# Designing a minibinder against an L,D-transpeptidase

The target is an L,D-transpeptidase from Actinomyces oris.

Target sequence: MPHSTENRVVPNGPERFAYQAKAGEKWVDVNLTDSTPTAYEGQKVVYGPILINHGGVGHETVTGNYKIYLRYQAQDMGCTPEWPYCERGVPWVSYWLDSYALHGAPWVKEFGIGTDESSHGCINIPVPDAQAIWQWSEIGTTVVTHY

Starting binder: DAELDAALLSMGFTEEDRREIARAFREAARSGRPRYKAEPTAEPGRYALRLFVYDPDDPDADEDEGILVELDVDEEELDALIRILRKQQAEAAQ

Computed backbone of the complex, before any changes:
Amino acid sequence: MPHSTENRVVPNGPERFAYQAKAGEKWVDVNLTDSTPTAYEGQKVVYGPILINHGGVGHETVTGNYKIYLRYQAQDMGCTPEWPYCERGVPWVSYWLDSYALHGAPWVKEFGIGTDESSHGCINIPVPDAQAIWQWSEIGTTVVTHY
Amino acid sequence: DAELDAALLSMGFTEEDRREIARAFREAARSGRPRYKAEPTAEPGRYALRLFVYDPDDPDADEDEGILVELDVDEEELDALIRILRKQQAEAAQ
């Protein structure tokens, strides 16, 4: 069923795309199963895939189609009493839903499939790759997250 | 700033986002003029409002350095936020 009304069904396979990007539209396809974002313009890959970490058990990264609505070159994250973590100067931040963001993660030792380096729901990206995605993207860039 | 918080709440920002955006507004308001630019996005009627730590009209400024925050806004939201920023600038100049 390629015409899902919510556009949330993503087929596993190289020949299918769940998201129907407009011609030339900038968007990021985040495969949570493989832990890889890939940046597209329309159907053309322009950056990635990149190995990243996403939300662990109990903090799963939400799935769906979203748009970047808030961006920071650098931001302190969680550095208040209500959060169990504090990371200062987190680089290349793009929020696409609530507290969910793409961002650089200079504190991460190893990227890829593995729960020890999982996030609280954000997509933690190696800093050079986060910079490339951030500088290419803009307010309104679509972020698609799926398994 | 209660006026800013109310505006951001009406725009759908979370409490954490409102706190961080408010910090960026205070930083942008410190100078004798507001440091911002607004540009259309690919979506009609939507704008990217950028707040800076430096004067965005300075020809020596690096476009990607010094951006405090970028927000997705419509024209009404943009007008309201610029008005609030200028009020905060006036208060900071005292």

Every structure and every effect on binding described here comes from computation, not experiment.

## The binder's helix and strand contacts

Round 1 changes the binder's Glu16 to Phe and Glu70 to Leu. Glu16, in the second helix, only grazes the target's Gly78, Trp83 and Ser99. Glu70, in the third strand, pairs backbones and forms a salt bridge with target Arg71, and packs against that residue and Ile139. If both changes are made, the binder is predicted to bind far worse. No reliable bound pose emerges. Losing the salt bridge is a plausible cause, but the bulky Phe could also be responsible.

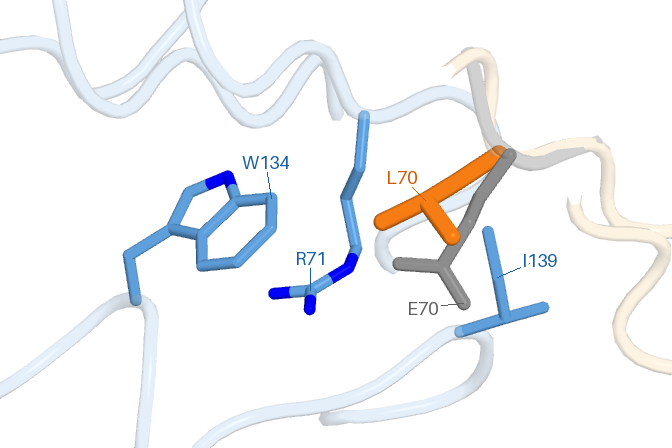
Glu70 to Leu, laid onto the earlier pose, with the old side chain gray, the new one orange and target Arg71, Trp134 and Ile139 blue. Throughout, dashed lines are the polar contacts of just the one model drawn; the text follows the consensus of the predictions, so the two can differ.

Round 2 changes the same lightly touching Glu16 to Ser, along with Asp64 to Asn in a binder loop that hydrogen-bonds through backbone to target Gln73. It would seem that the pair leaves predicted affinity about where it was. Ser16 makes no lasting contact and Asn64 lies against target Gln135, so neither acid looks essential. The starting design is kept.

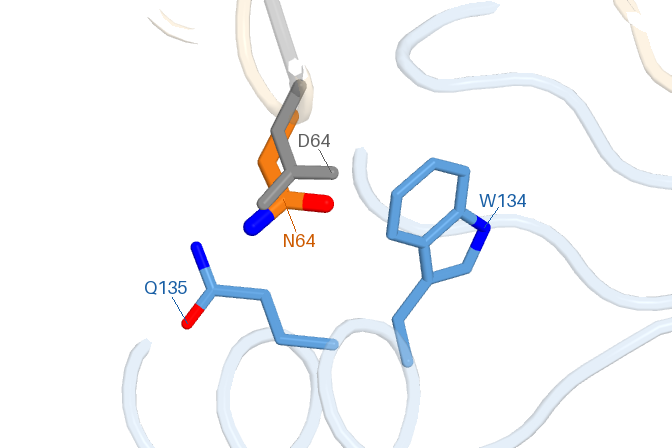
Asp64 to Asn, with target Trp134 and Gln135.

Round 3 changes Ala48 to Met in the binder's second strand, where the Ala methyl rests on target Ile139. Where this change is made, modelled affinity falls sharply. Again there is no dependable pose to inspect. The longer side chain may be hard to accommodate in this particular design.

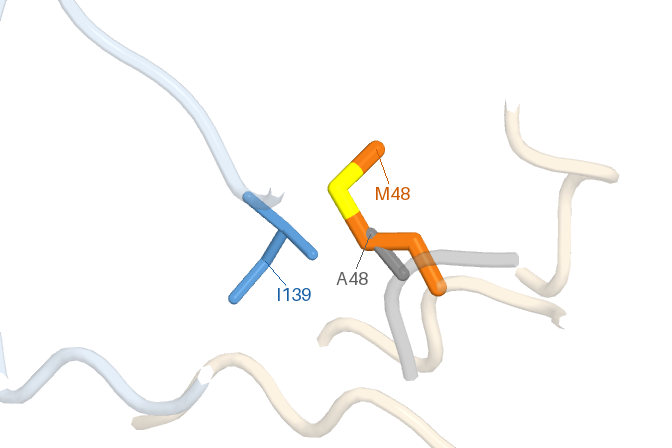
Ala48 to Met, with target Ile139.

## Along the paired strands

Round 4 changes the binder's Glu15 to Pro and Gly66 to Tyr. Glu15, early in the second helix, has no stable target contact, while Gly66, in the third strand, makes a backbone hydrogen bond to target Gln73. With both changes, the binder is expected to bind far better, and this becomes the best design so far.

Tyr66 packs on Gln73. Binder Ile67 gains a backbone-to-backbone hydrogen bond with Gln73 and a contact with target Trp134, while binder Asp64 loses its bond to Gln73. Tyr suits a strand better than flexible Gly and may help extend the pairing. Pro15 makes no steady contact but could stabilize the helix's start, so neither change can take sole credit.

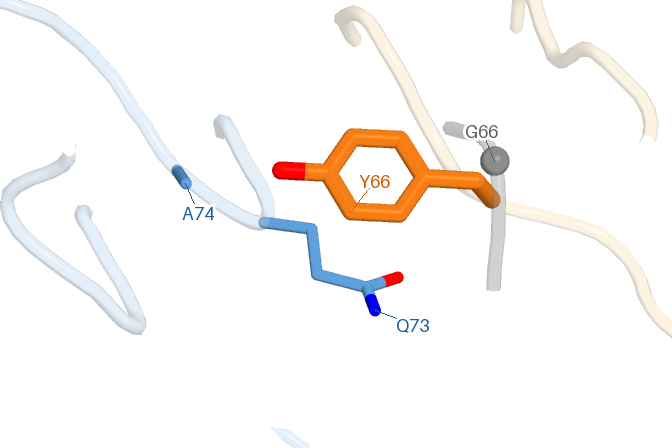
Gly66 to Tyr, with target Gln73 and Ala74.

Round 5 returns to the binder's Ala48, still against target Ile139, and changes it to Thr. This appears to leave predicted affinity lower, so Ala stays. Thr48 also touches Ile139, and the contacts offer no clear explanation. A hydroxyl may be a poor match for that nonpolar neighbor.

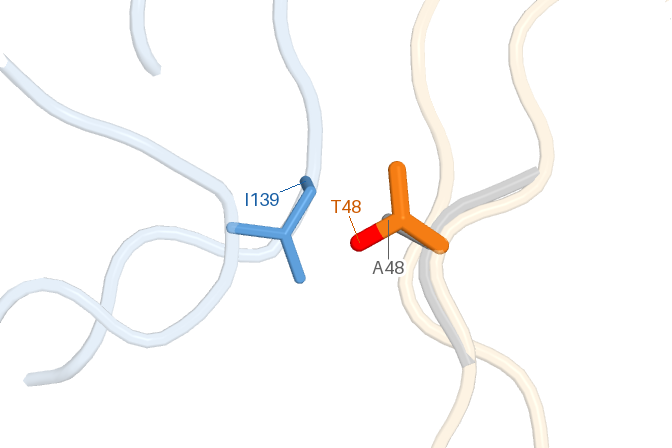
Ala48 to Thr, with target Ile139.

Round 6 changes Asp72 to Leu in the binder's third strand. Asp72 pairs backbones with target Tyr69 and packs on Tyr69 and Ile139. Where Leu takes over, computed affinity is essentially preserved, and the change is not adopted. Leu72 keeps all those contacts, which suggests that the backbone matters more here than side-chain charge.

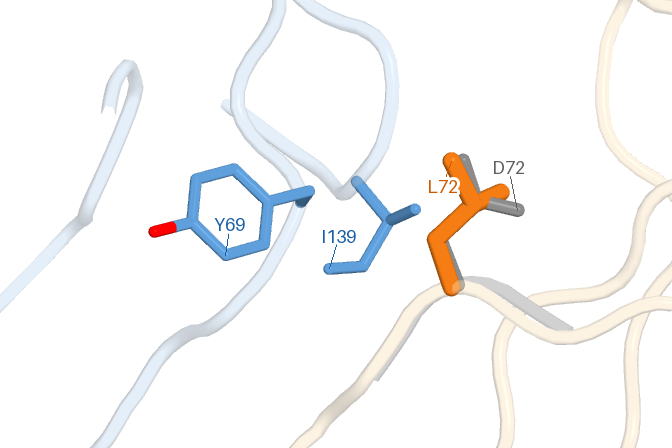
Asp72 to Leu, with target Tyr69 and Ile139.

Round 7 changes the binder's Tyr66, which lies on target Gln73, to Leu. If this change is made, the binder is predicted to bind worse, so Tyr stays. Leu66 hardly reaches Gln73, and binder Ile67 loses its backbone pairing with that residue. The flat aromatic ring probably supports this end of the strand in a way that hydrophobicity alone cannot.

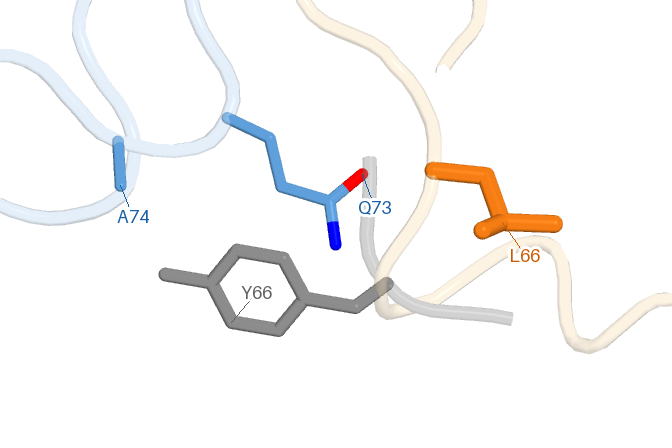
Tyr66 to Leu, with target Gln73 and Ala74.

Round 8 changes Leu71 to Met in the binder's third strand, where Leu only brushes target Tyr69, Leu70 and Ile139. It would seem that this leaves modelled affinity higher, and Met71 joins the best design so far. Met brushes the same residues, so the contacts do not explain the gain. Its unbranched, flexible chain may settle more easily behind the strand.

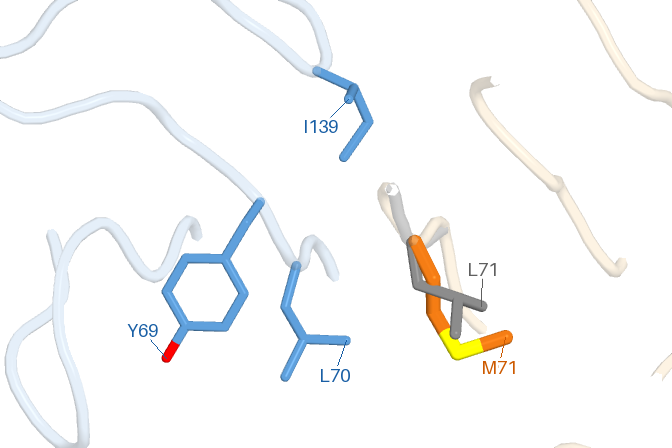
Leu71 to Met, with target Tyr69, Leu70 and Ile139.

## The margins of the interface

Round 9 changes Ser10 to Ala in the binder's first helix, a position without lasting target contact. Where this change is made, predicted affinity holds about level. Ala10 makes no steady contact either, as one might expect of a small swap away from the interface. Ser is retained.

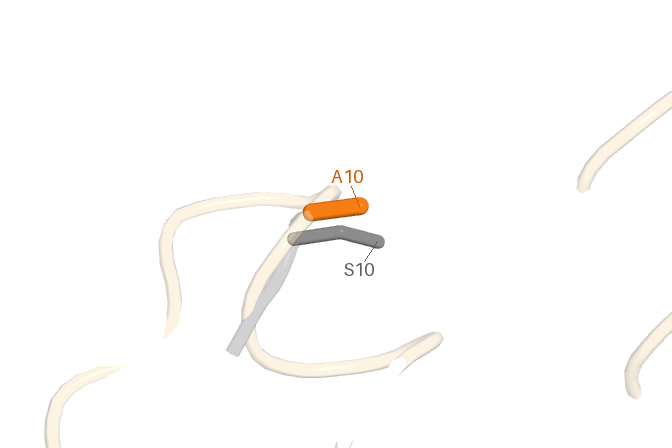
Ser10 to Ala, with no target residue close enough to be drawn.

Round 10 changes Leu68 to Ile in the binder's third strand, where Leu makes only glancing contact with target Tyr72. If Ile goes in, the binder is expected to bind far worse, and Leu stays. Ile68 skims target Arg71, Tyr72 and Gln73, while neighboring binder Ile67 loses its backbone pairing with Gln73. Moving the branch closer to the backbone may shift the strand, so even a residue with little direct contact can matter.

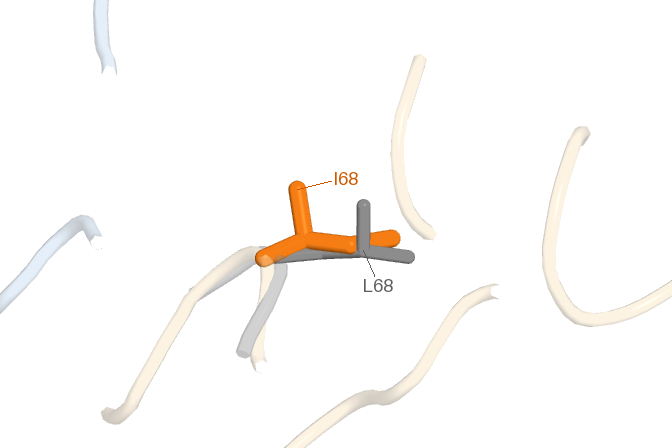
Leu68 to Ile, with no target residue close enough to be drawn.

## Around the target's Leu70 to Gln75 stretch

Round 11 changes Glu20 to Asp in the binder's second helix and repeats Tyr66 to Leu. Glu20 packs on target Tyr72, and Tyr66 on Gln73. Together they seem to leave predicted affinity lower, and neither is kept. Asp20 still touches Tyr72 and adds a hydrogen bond to target Gln75, but binder Glu16 now sits near the like-charged target Glu82. Leu66 again barely reaches Gln73, and binder Ile67 again loses its pairing. Leu66 was harmful alone, so Asp20 need not be at fault.

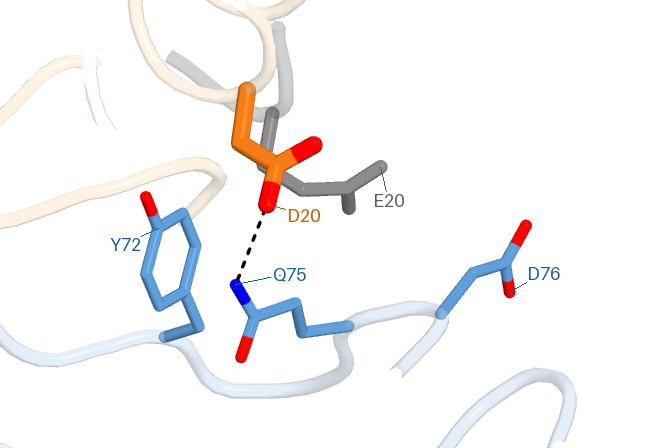
Glu20 to Asp, with target Tyr72, Gln75 and Asp76.

Round 12 changes Asp17 to Asn in the binder's second helix, where Asp rests on target Leu70. Where this change is made, computed affinity climbs, giving a new best design so far. Asn17 packs on target Leu70, Tyr72 and Tyr95 and hydrogen-bonds to Tyr72 and Gln75. A neutral amide is likely easier to bury among these side chains than a carboxylate, and it can donate hydrogen bonds as well as accept them.

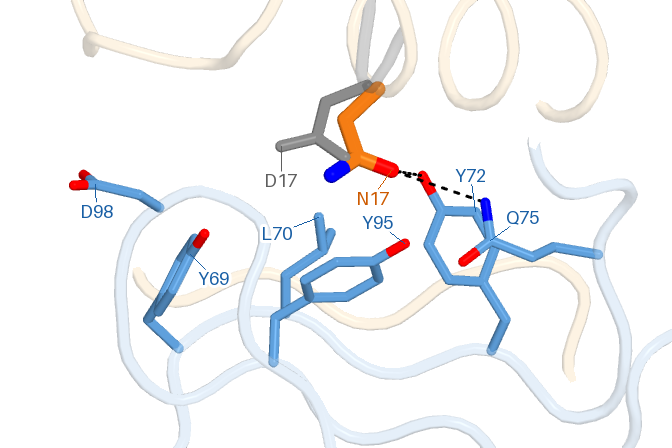
Asp17 to Asn, with target Tyr69, Leu70, Tyr72, Gln75, Tyr95 and Asp98.

Round 13 changes the binder's Ala48 to Met and Glu70 to Asp. Both old residues touch target Ile139, and Glu70 also has its backbone pairing and salt bridge with target Arg71. If both changes are made, the binder is predicted to bind about equally well, and neither is carried forward. Met48 packs on Ile139, while Asp70 keeps Glu's interactions and also packs on Arg71.

Compare round 3, where Met48 alone was very costly. The shorter Asp may make room for it, or the changes adopted since then may make the complex more forgiving. This round cannot tell those explanations apart.

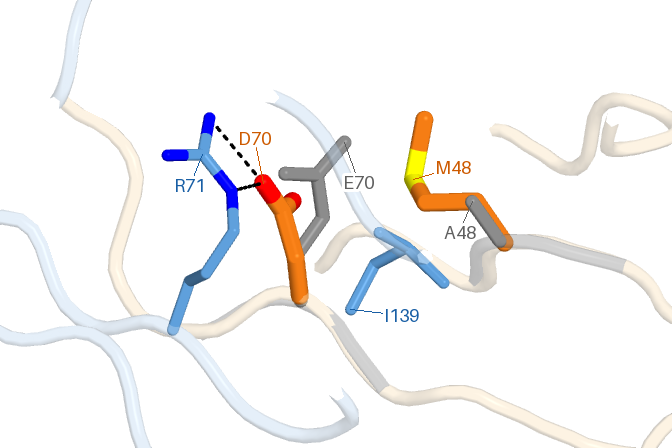
Glu70 to Asp and Ala48 to Met, with target Arg71 and Ile139.

Round 14 changes Ile21 to Gly in the binder's second helix, where Ile packs on target Leu70. It would seem that this leaves modelled affinity far lower, so Ile stays. Gly21 makes a backbone hydrogen bond to target Tyr72, but the Leu70 contact is gone. Binder Asn17 also loses its hold on Tyr72, and binder Arg19 its salt bridge with target Glu82. Removing a hydrophobic anchor and loosening the helix probably unsettles the whole patch.

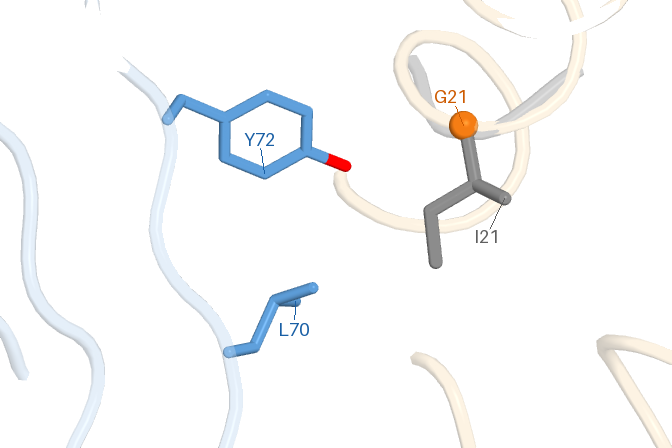
Ile21 to Gly, with target Leu70 and Tyr72.

Round 15 changes Val69 to His in the binder's third strand, where Val packs on target Tyr72. Where His is introduced, predicted affinity drops steeply, and Val is retained. His69 still touches Tyr72, but binder Tyr66 comes off target Gln73. Binder Glu20 trades its hydrogen bond to the backbone of target Asp76, and its closeness to that like charge, for packing on Gln75, while binder Glu70 gains packing on Arg71. The larger, polar ring probably fits poorly and displaces its neighbors.

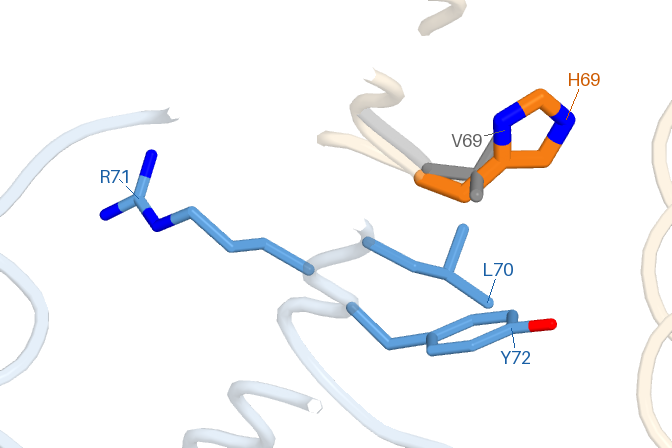
Val69 to His, with target Leu70, Arg71 and Tyr72.

## What this target wants from a binder

The best design overall comes from round 12 and carries Glu15 to Pro, Asp17 to Asn, Gly66 to Tyr and Leu71 to Met. It is predicted to bind far better than the starting design, with a confidently modelled interface.

Final binder: DAELDAALLSMGFTPENRREIARAFREAARSGRPRYKAEPTAEPGRYALRLFVYDPDDPDADEDEYILVEMDVDEEELDALIRILRKQQAEAAQ

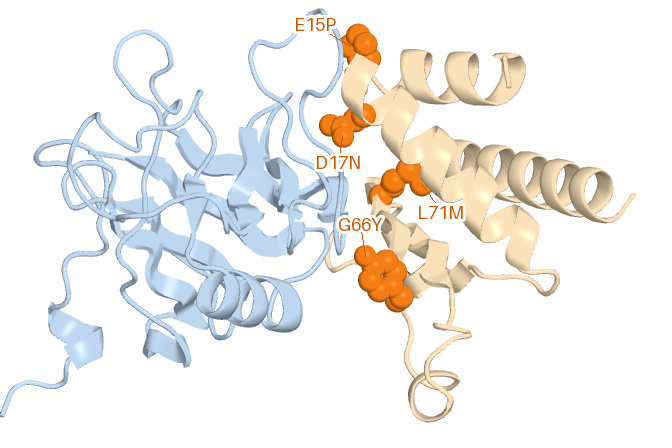
The whole final complex, with the target pale blue, the binder pale orange and the side chains that differ from the start as orange spheres.

The predictions favor a binder strand that pairs through positions 67, 70 and 72 with the target's Gln73, Arg71 and Tyr69. On that strand they prefer aromatic Tyr at 66, Leu at 68, compact nonpolar Val at 69 and Met at 71. An acid at binder position 70 suits target Arg71, although its contribution was never isolated. Position 72 accepts Asp or Leu, and Ala is the safest choice at 48, against target Ile139.

On the binder's second helix, they favor neutral Asn17 among target Leu70, Tyr72, Gln75 and Tyr95, with hydrophobic Ile21 on Leu70. Binder Arg19 and Arg23 form modelled salt bridges with target Glu82 and Asp76, though neither was varied.

The binder changes that the predictions discourage are Gly at 21, Thr at 48, Leu at 66, Ile at 68 and His at 69. Phe16 with Leu70 is also best avoided, and Met48 is risky because it was tolerated in only one setting.